Target, [ribosomal protein bS18]-alanine N-acetyltransferase from Oscillospiraceae: MNKKITVIPMERRHIKEVAQLEALCFSKPWSEQGLLSELVNGTAHFFVAQNEGETIGYIGMHIVCDEAYIANLAVHPGHRKKGVGRTLLHMAQGFALGMGAKFLSLEVRQSNQPAISLYRSEGFKTAGRRKGFYTQPKEDALILTLLFD

Starting minibinder, 75 residues: MSLRNLSEEDKEKIREIFKEILKLLRKIDEINPDVASELSDILIEAFFKINSLEEAKELLEFFKETLEKVEKESQ

A model of the two together, with the target as the first chain:
Amino acid sequence: MNKKITVIPMERRHIKEVAQLEALCFSKPWSEQGLLSELVNGTAHFFVAQNEGETIGYIGMHIVCDEAYIANLAVHPGHRKKGVGRTLLHMAQGFALGMGAKFLSLEVRQSNQPAISLYRSEGFKTAGRRKGFYTQPKEDALILTLLFD
Amino acid sequence: MSLRNLSEEDKEKIREIFKEILKLLRKIDEINPDVASELSDILIEAFFKINSLEEAKELLEFFKETLEKVEKESQ
């Protein structure tokens, strides 16, 4: 239960493992090339969670001016419900707050109750909905926002 | 928990310090992941609690000293 999780900035050396994690977690995973392009993006801030040298999750966000947006959050299926997602989310919240963001916002599939429950437990609240935002299948997105007051 | 009471100059200096601390954390992780894990926990909490440039500078020095220690131990 109390295994150590290290959260560090994502680097090129993590890209292959993160792409493998994407393939395990999503039907339309990001490619290695897509992940690499995010690492050179000046507004992108990506972090990996590691346990005993293994990458078991990652979170990516963009910060522009005083606005922060989560781009993706993924946790290895074999390591879910062990606090990995919460720890990654804490890193994103802390970093965004420290960089002067006024809020941290994201989109999530309306049907993704596990993710919605995590975000709500961390203080995110529904701020809106984007109709038909997702495809395959078509689905609305909830917009969840955490205000840094 | 917030930087809003600081001058814009101090806010920018703190942002640069956080970026440097993250570079140090990556270096420490390459040498000693257990120490890096402890430091990542400290950094996460510090993001929420730091509200002055002096506190950010003190944290940076702590990370620098820790890197020196782990480098010395690893040769």

The site combined target strands (T6 to P9, F47) with a helix running through H90, M91, G94, F95, G98 and M99. This largely nonpolar surface was bordered by charged K4, E11 and R13. The binder covered it with two helices, the first presenting F18, L22 and L25 and the second I44, F47 and F48, while binder R26, D29 and E38 formed salt bridges at the rim. All structures and binding outcomes here came from computation rather than experiment. Each design was made from the baseline, the best sequence up to that point.

Under I44V, the predicted interface became far weaker. Binder I44 had rested against target H90 and M91, and with valine no reliable binding pose emerged. Valine is only one carbon smaller, which suggested that this position needed the full reach of isoleucine.

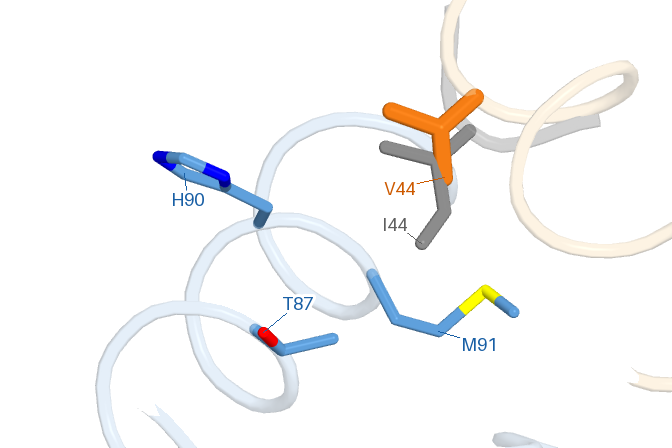
I44V laid onto the earlier pose, with the old side chain in gray, the new one in orange and target T87, H90 and M91 in blue. These views use one predicted model apiece and draw its polar contacts as dashes; the description keeps to bonds found in a majority of the models.

Benchmarked against the baseline, F18Y ranked far higher for predicted binding and was carried forward. Both rings lay on target G98, where the absence of a side chain lets a flat aromatic group approach the helix backbone. The added hydroxyl showed no hydrogen bond to the target, so the contacts left the gain unexplained.

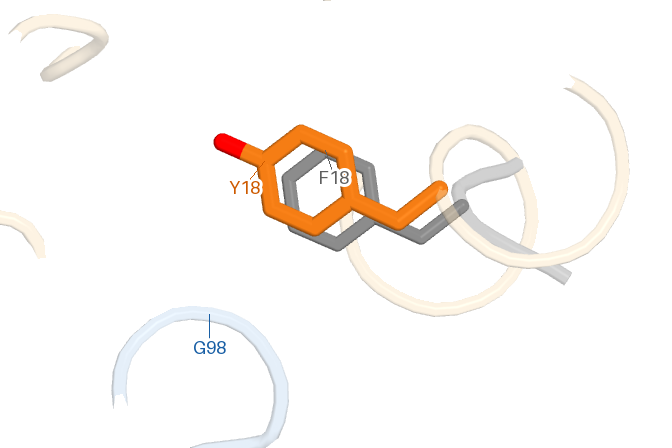
F18Y beside target G98.

D29Y sharply lowered the binder's predicted affinity. In the first helix, D29 had touched target I8 and paired with target R13, whereas the variant could not be placed with confidence. Either the missing negative charge or the bulk of the ring could have been responsible.

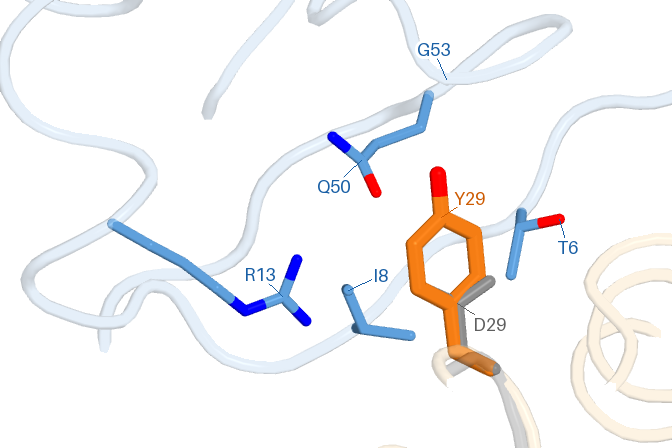
D29Y laid onto the earlier pose, with target T6, I8, R13, Q50 and G53.

Under I44H/F48S, the modelled interface became much weaker. Binder I44 had covered target H90 and M91, and binder F48 had covered target Q93, G94 and L97. No dependable complex remained, plausibly because two hydrophobic side chains on the same helical face had become polar. Their separate effects were not resolved.

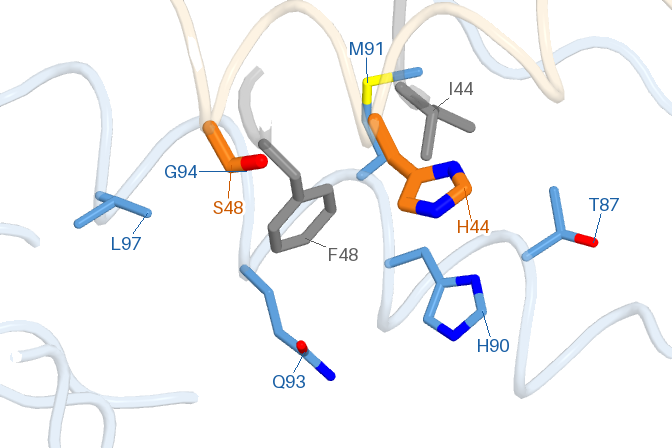
I44H/F48S with target T87, H90, M91, Q93, G94 and L97.

Compared with the baseline, R4Q/R15Q ranked higher for predicted binding, and both mutations were kept. Binder loop position 4 only grazed target D149 with either residue. In the first helix, Q15 retained the packing on target M99 and made a hydrogen bond to its backbone, one that R15 had shown in the starting design but not in the F18Y baseline. That bond may have helped, although the two mutations were not separated.

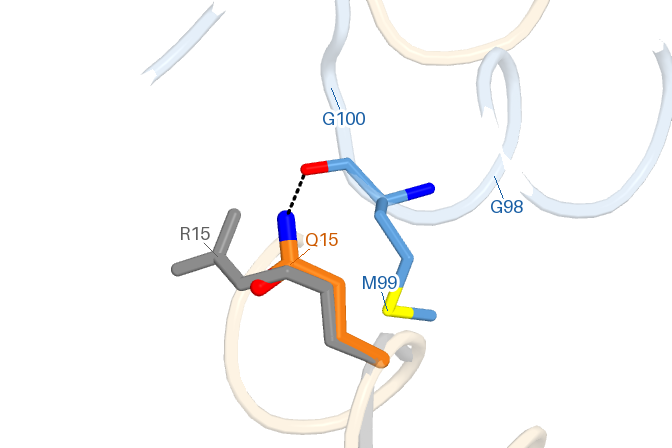
R15Q with target G98, M99 and G100.

The effect of S40Q/F47M was a large drop in predicted affinity. Binder Q40 kept serine's contact with target T6 and its hydrogen bond to the V7 backbone, and added a bond to the target I5 backbone. Binder M47 still met target G94 and F95 but no longer M91. Binder Y18 also lost a contact with target M99 that it had in this baseline. Extra polar bonding apparently did not make up for the disturbed packing.

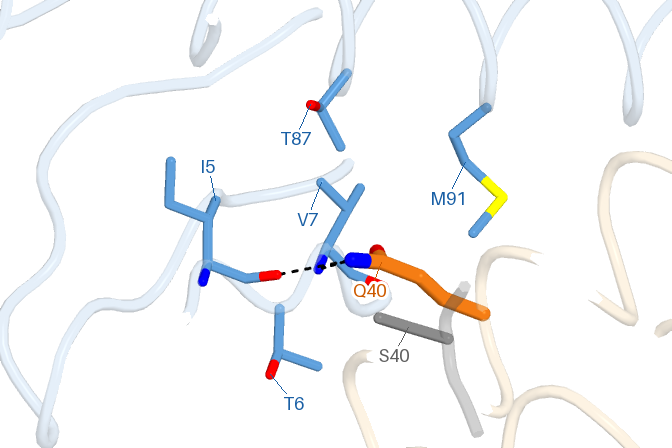
S40Q with target I5, T6, V7, T87 and M91.

Under M1F, the computed interface became far weaker. M1, in the binder's N-terminal loop, had no persistent target contact in the baseline, yet phenylalanine there left the complex without a well-defined arrangement. The contacts did not explain this result.

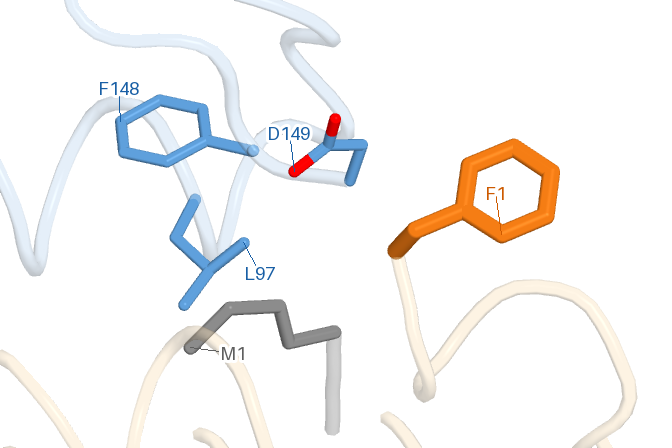
M1F with target L97, F148 and D149.

Against the baseline, L3F/L43I ranked far lower for predicted binding. Binder L3 had leaned on target G98 from the N-terminal loop, while F3 found no stable partner. In the second helix, I43 engaged target M91 more fully than leucine had. Elsewhere, binder Y18 and F48 lost target M99 and L97, respectively, suggesting a looser fit along the end of the target helix.

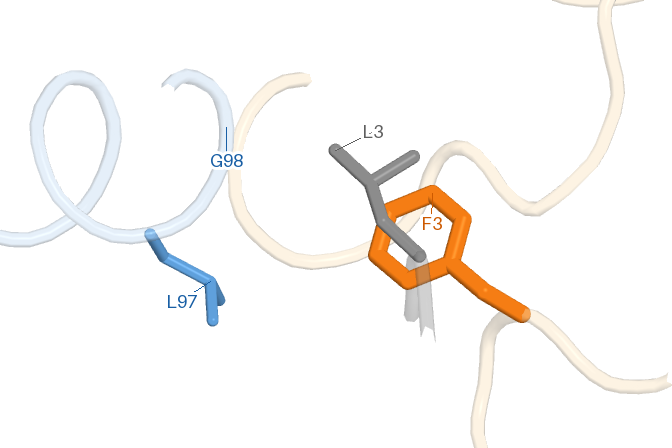
L3F with target L97 and G98.

D41T/F47L lowered the expected affinity. Binder position 41 made no lasting target contact before or after. Leucine at binder position 47, like methionine earlier, kept target G94 and F95 but gave up M91, and binder Y18 again lost target M99. The phenyl ring seemed better able to span this patch, though a contribution from D41T could not be excluded.

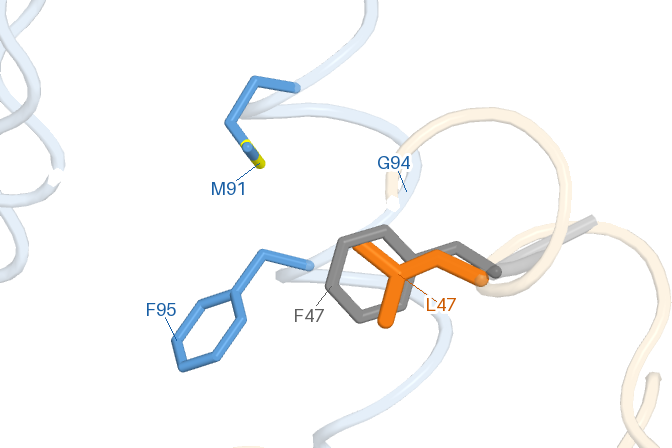
Binder F47L with target M91, G94 and F95.

Under L22I/L25M, the predicted interface weakened greatly. Binder I22 met the same target residues as leucine (P9, F47 and F95), but M25 merely brushed target V7 and I8, where L25 had packed against I8. The contact of binder Y18 with target M99 and the backbone hydrogen bond of binder S37 with target T6 also disappeared. Both mutations preserved hydrophobicity, so side-chain shape probably mattered along the first helix.

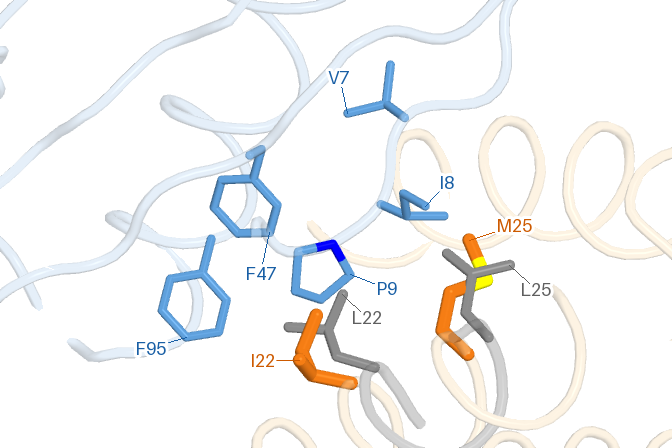
L22I/L25M with target V7, I8, P9, F47 and F95.

Benchmarked against the baseline, L25E/L43F ranked far lower for computed binding. Binder L25 had sat on target I8 and binder L43 at the edge of target M91, and the variant had no reliable pose. Placing a carboxylate against a nonpolar strand residue was a likely cost, and the larger ring at 43 may have added crowding.

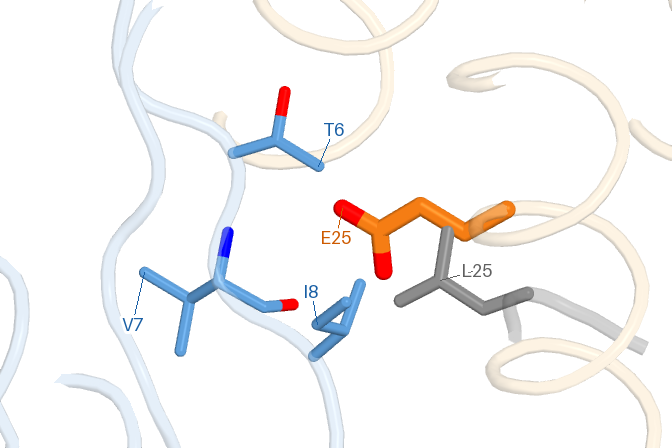
L25E with target T6, V7 and I8.

S37E/F47W greatly reduced predicted affinity. Binder E37 lay against target K4 and T6 without forming a salt bridge, and the hydrogen bonds that S37 had made with target I5 and T6 were gone. Binder W47 retained target M91, G94 and F95, but its neighbor F48 lost target L97. The missing bonds, the bulkier indole or both could have accounted for the decline.

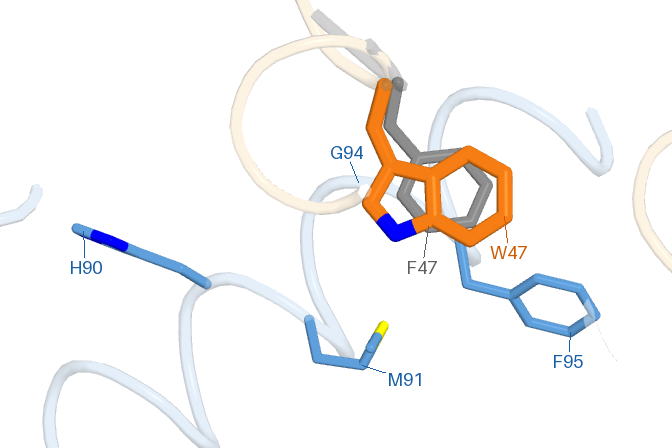
Binder F47W with target H90, M91, G94 and F95.

Under Q4R/E38K, the modelled interface became neither clearly stronger nor weaker, and the baseline was retained. Restoring binder R4 removed a marginal contact with target D149, and K38 abolished the salt bridge to target K4. That bridge therefore appeared dispensable, as exposed ion pairs often are. Target M99 lost binder Y18 but gained binder K19, which may have compensated.

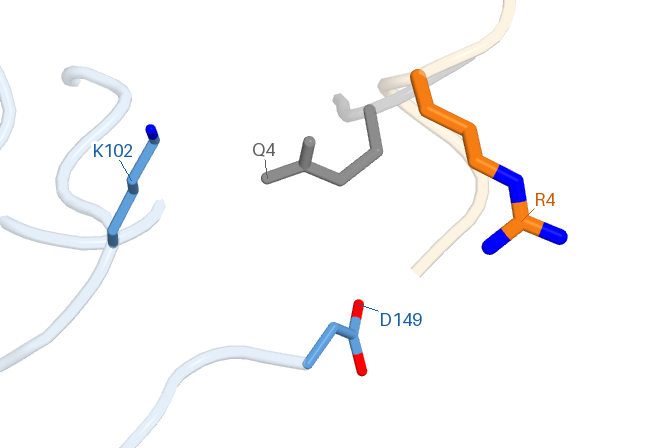
Q4R with target K102 and D149.

Relative to the baseline, E30D/F47R ranked far lower for predicted binding. Binder E30 had sat near the like charge of target E11, and aspartate preserved that charge. Arginine at binder position 47 introduced a cation where phenylalanine had covered target M91, G94 and F95. This seemed the likelier reason that no convincing pose was found, but it was not tested alone.

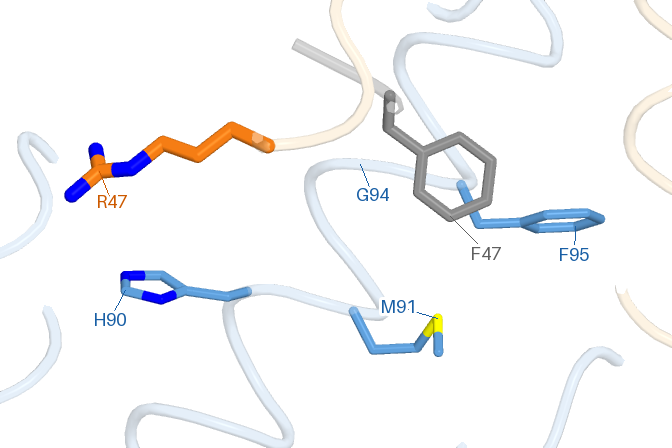
Binder F47R laid onto the earlier pose, with target H90, M91, G94 and F95.

L43I on its own lowered predicted affinity. Isoleucine again made closer contact with target M91, but binder Y18, S37 and F48 lost interactions with target M99, T6 and L97, respectively. The β-branched side chain may have altered how the second helix sat, trading a local gain for wider losses. The larger decline with L3F/L43I implied that L3F had carried a cost of its own.

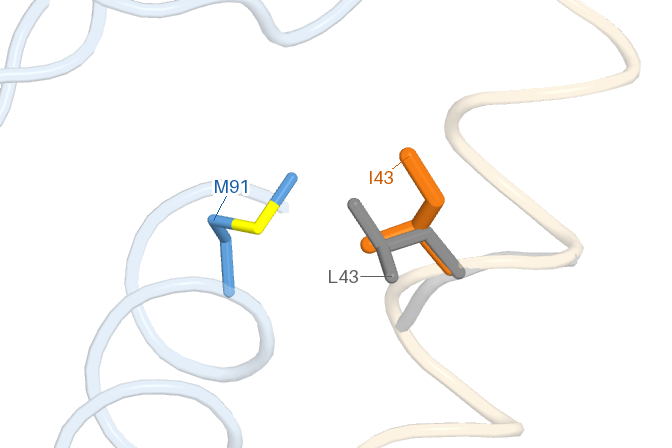
L43I beside target M91.

Under P33Y/E38L, the predicted interface became stronger, and this design became the baseline. At the start of the second helix, P33 had only skimmed target T6, whereas Y33 reached the target loop at E52 and G53. L38 gave up the salt bridge to target K4 and had no regular partner. Binder L25 and D29 gained packing on target T6, with D29 also hydrogen bonding to it and leaving I8. Binder S37 lost its bond to target I5, and binder E30 no longer sat close to target E11. The new loop contact was a plausible source of the gain, although neither mutation was isolated.

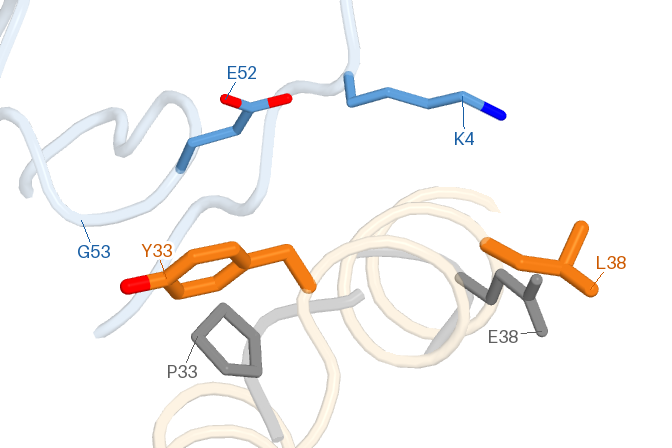
P33Y/E38L with target K4, E52 and G53.

The effect of F48M was a steep fall in computed affinity. Methionine retained target Q93 and G94 but not L97. Binder Y18 lost target M99, and binder L25 and D29 lost their packing and hydrogen bond, respectively, with target T6. New bonds from binder Y33 to the target backbone at K4 and Q50 did not rescue the design, suggesting that the broad ring at 48 helped seat the whole binder.

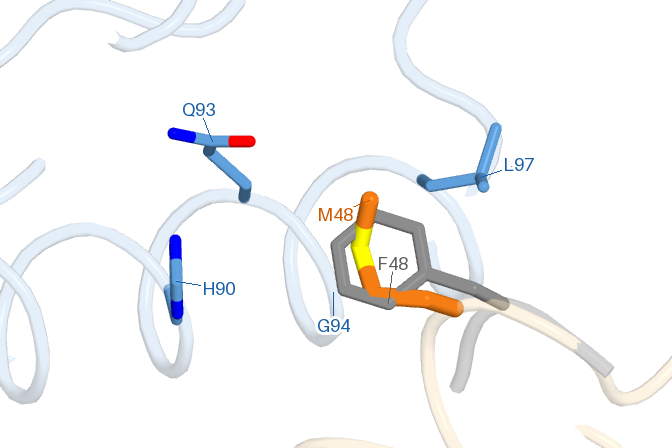
F48M with target H90, Q93, G94 and L97.

Benchmarked against the baseline, K19D/A36P ranked far lower for predicted binding. Binder K19 had lightly touched target M99 and binder A36 had rested on target T6, but the variant's placement was uncertain. Proline lacks the amide hydrogen needed within a helix and may have distorted the second one. The charge reversal at 19 could also have contributed.

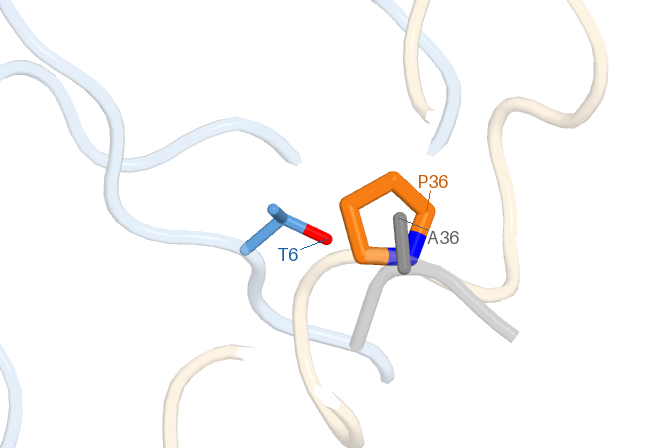
A36P laid onto the earlier pose, with target T6.

The best design overall carried R4Q/R15Q/F18Y/P33Y/E38L and ranked far above the start for predicted binding, with a confidently modelled interface.

Final sequence: MSLQNLSEEDKEKIQEIYKEILKLLRKIDEINYDVASLLSDILIEAFFKINSLEEAKELLEFFKETLEKVEKESQ

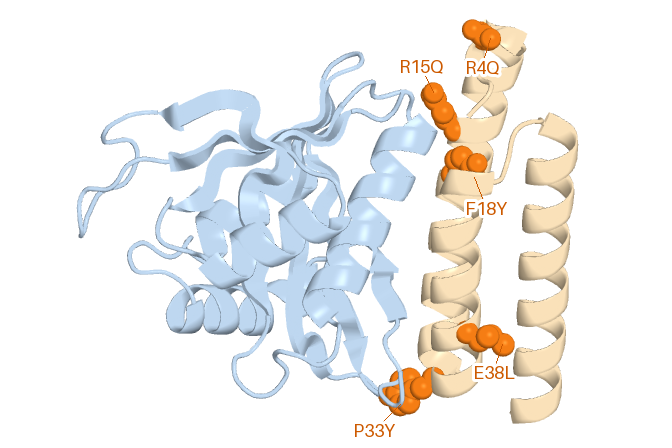
The final complex, with the target in pale blue, the binder in pale orange and the side chains that differ from the start as orange spheres.

The predictions favored a binder that laid aromatic rings over the glycines of the target helix: Y18 on target G98 and M99, and binder F47 and F48 around target G94, supported by a full-length I44 on target H90 and M91. On the target strands, they favored leucines at binder positions 22 and 25, with small A36, S37 and S40 around target T6. At the rim, the preferred design bonded Q15 to the target M99 backbone, paired R26 with target E11, bonded D29 to target T6 and extended Y33 to target E52 and G53. A salt bridge to target K4 appeared unnecessary.

Single mutations argued against shortening binder I44, replacing the ring at 48 with methionine, branching position 43 with isoleucine, or placing an aromatic residue at 1 or 29. With less certainty, paired mutations argued against replacing binder F47, enlarging L3, putting charged or polar residues on the hydrophobic face, or introducing proline within the second helix.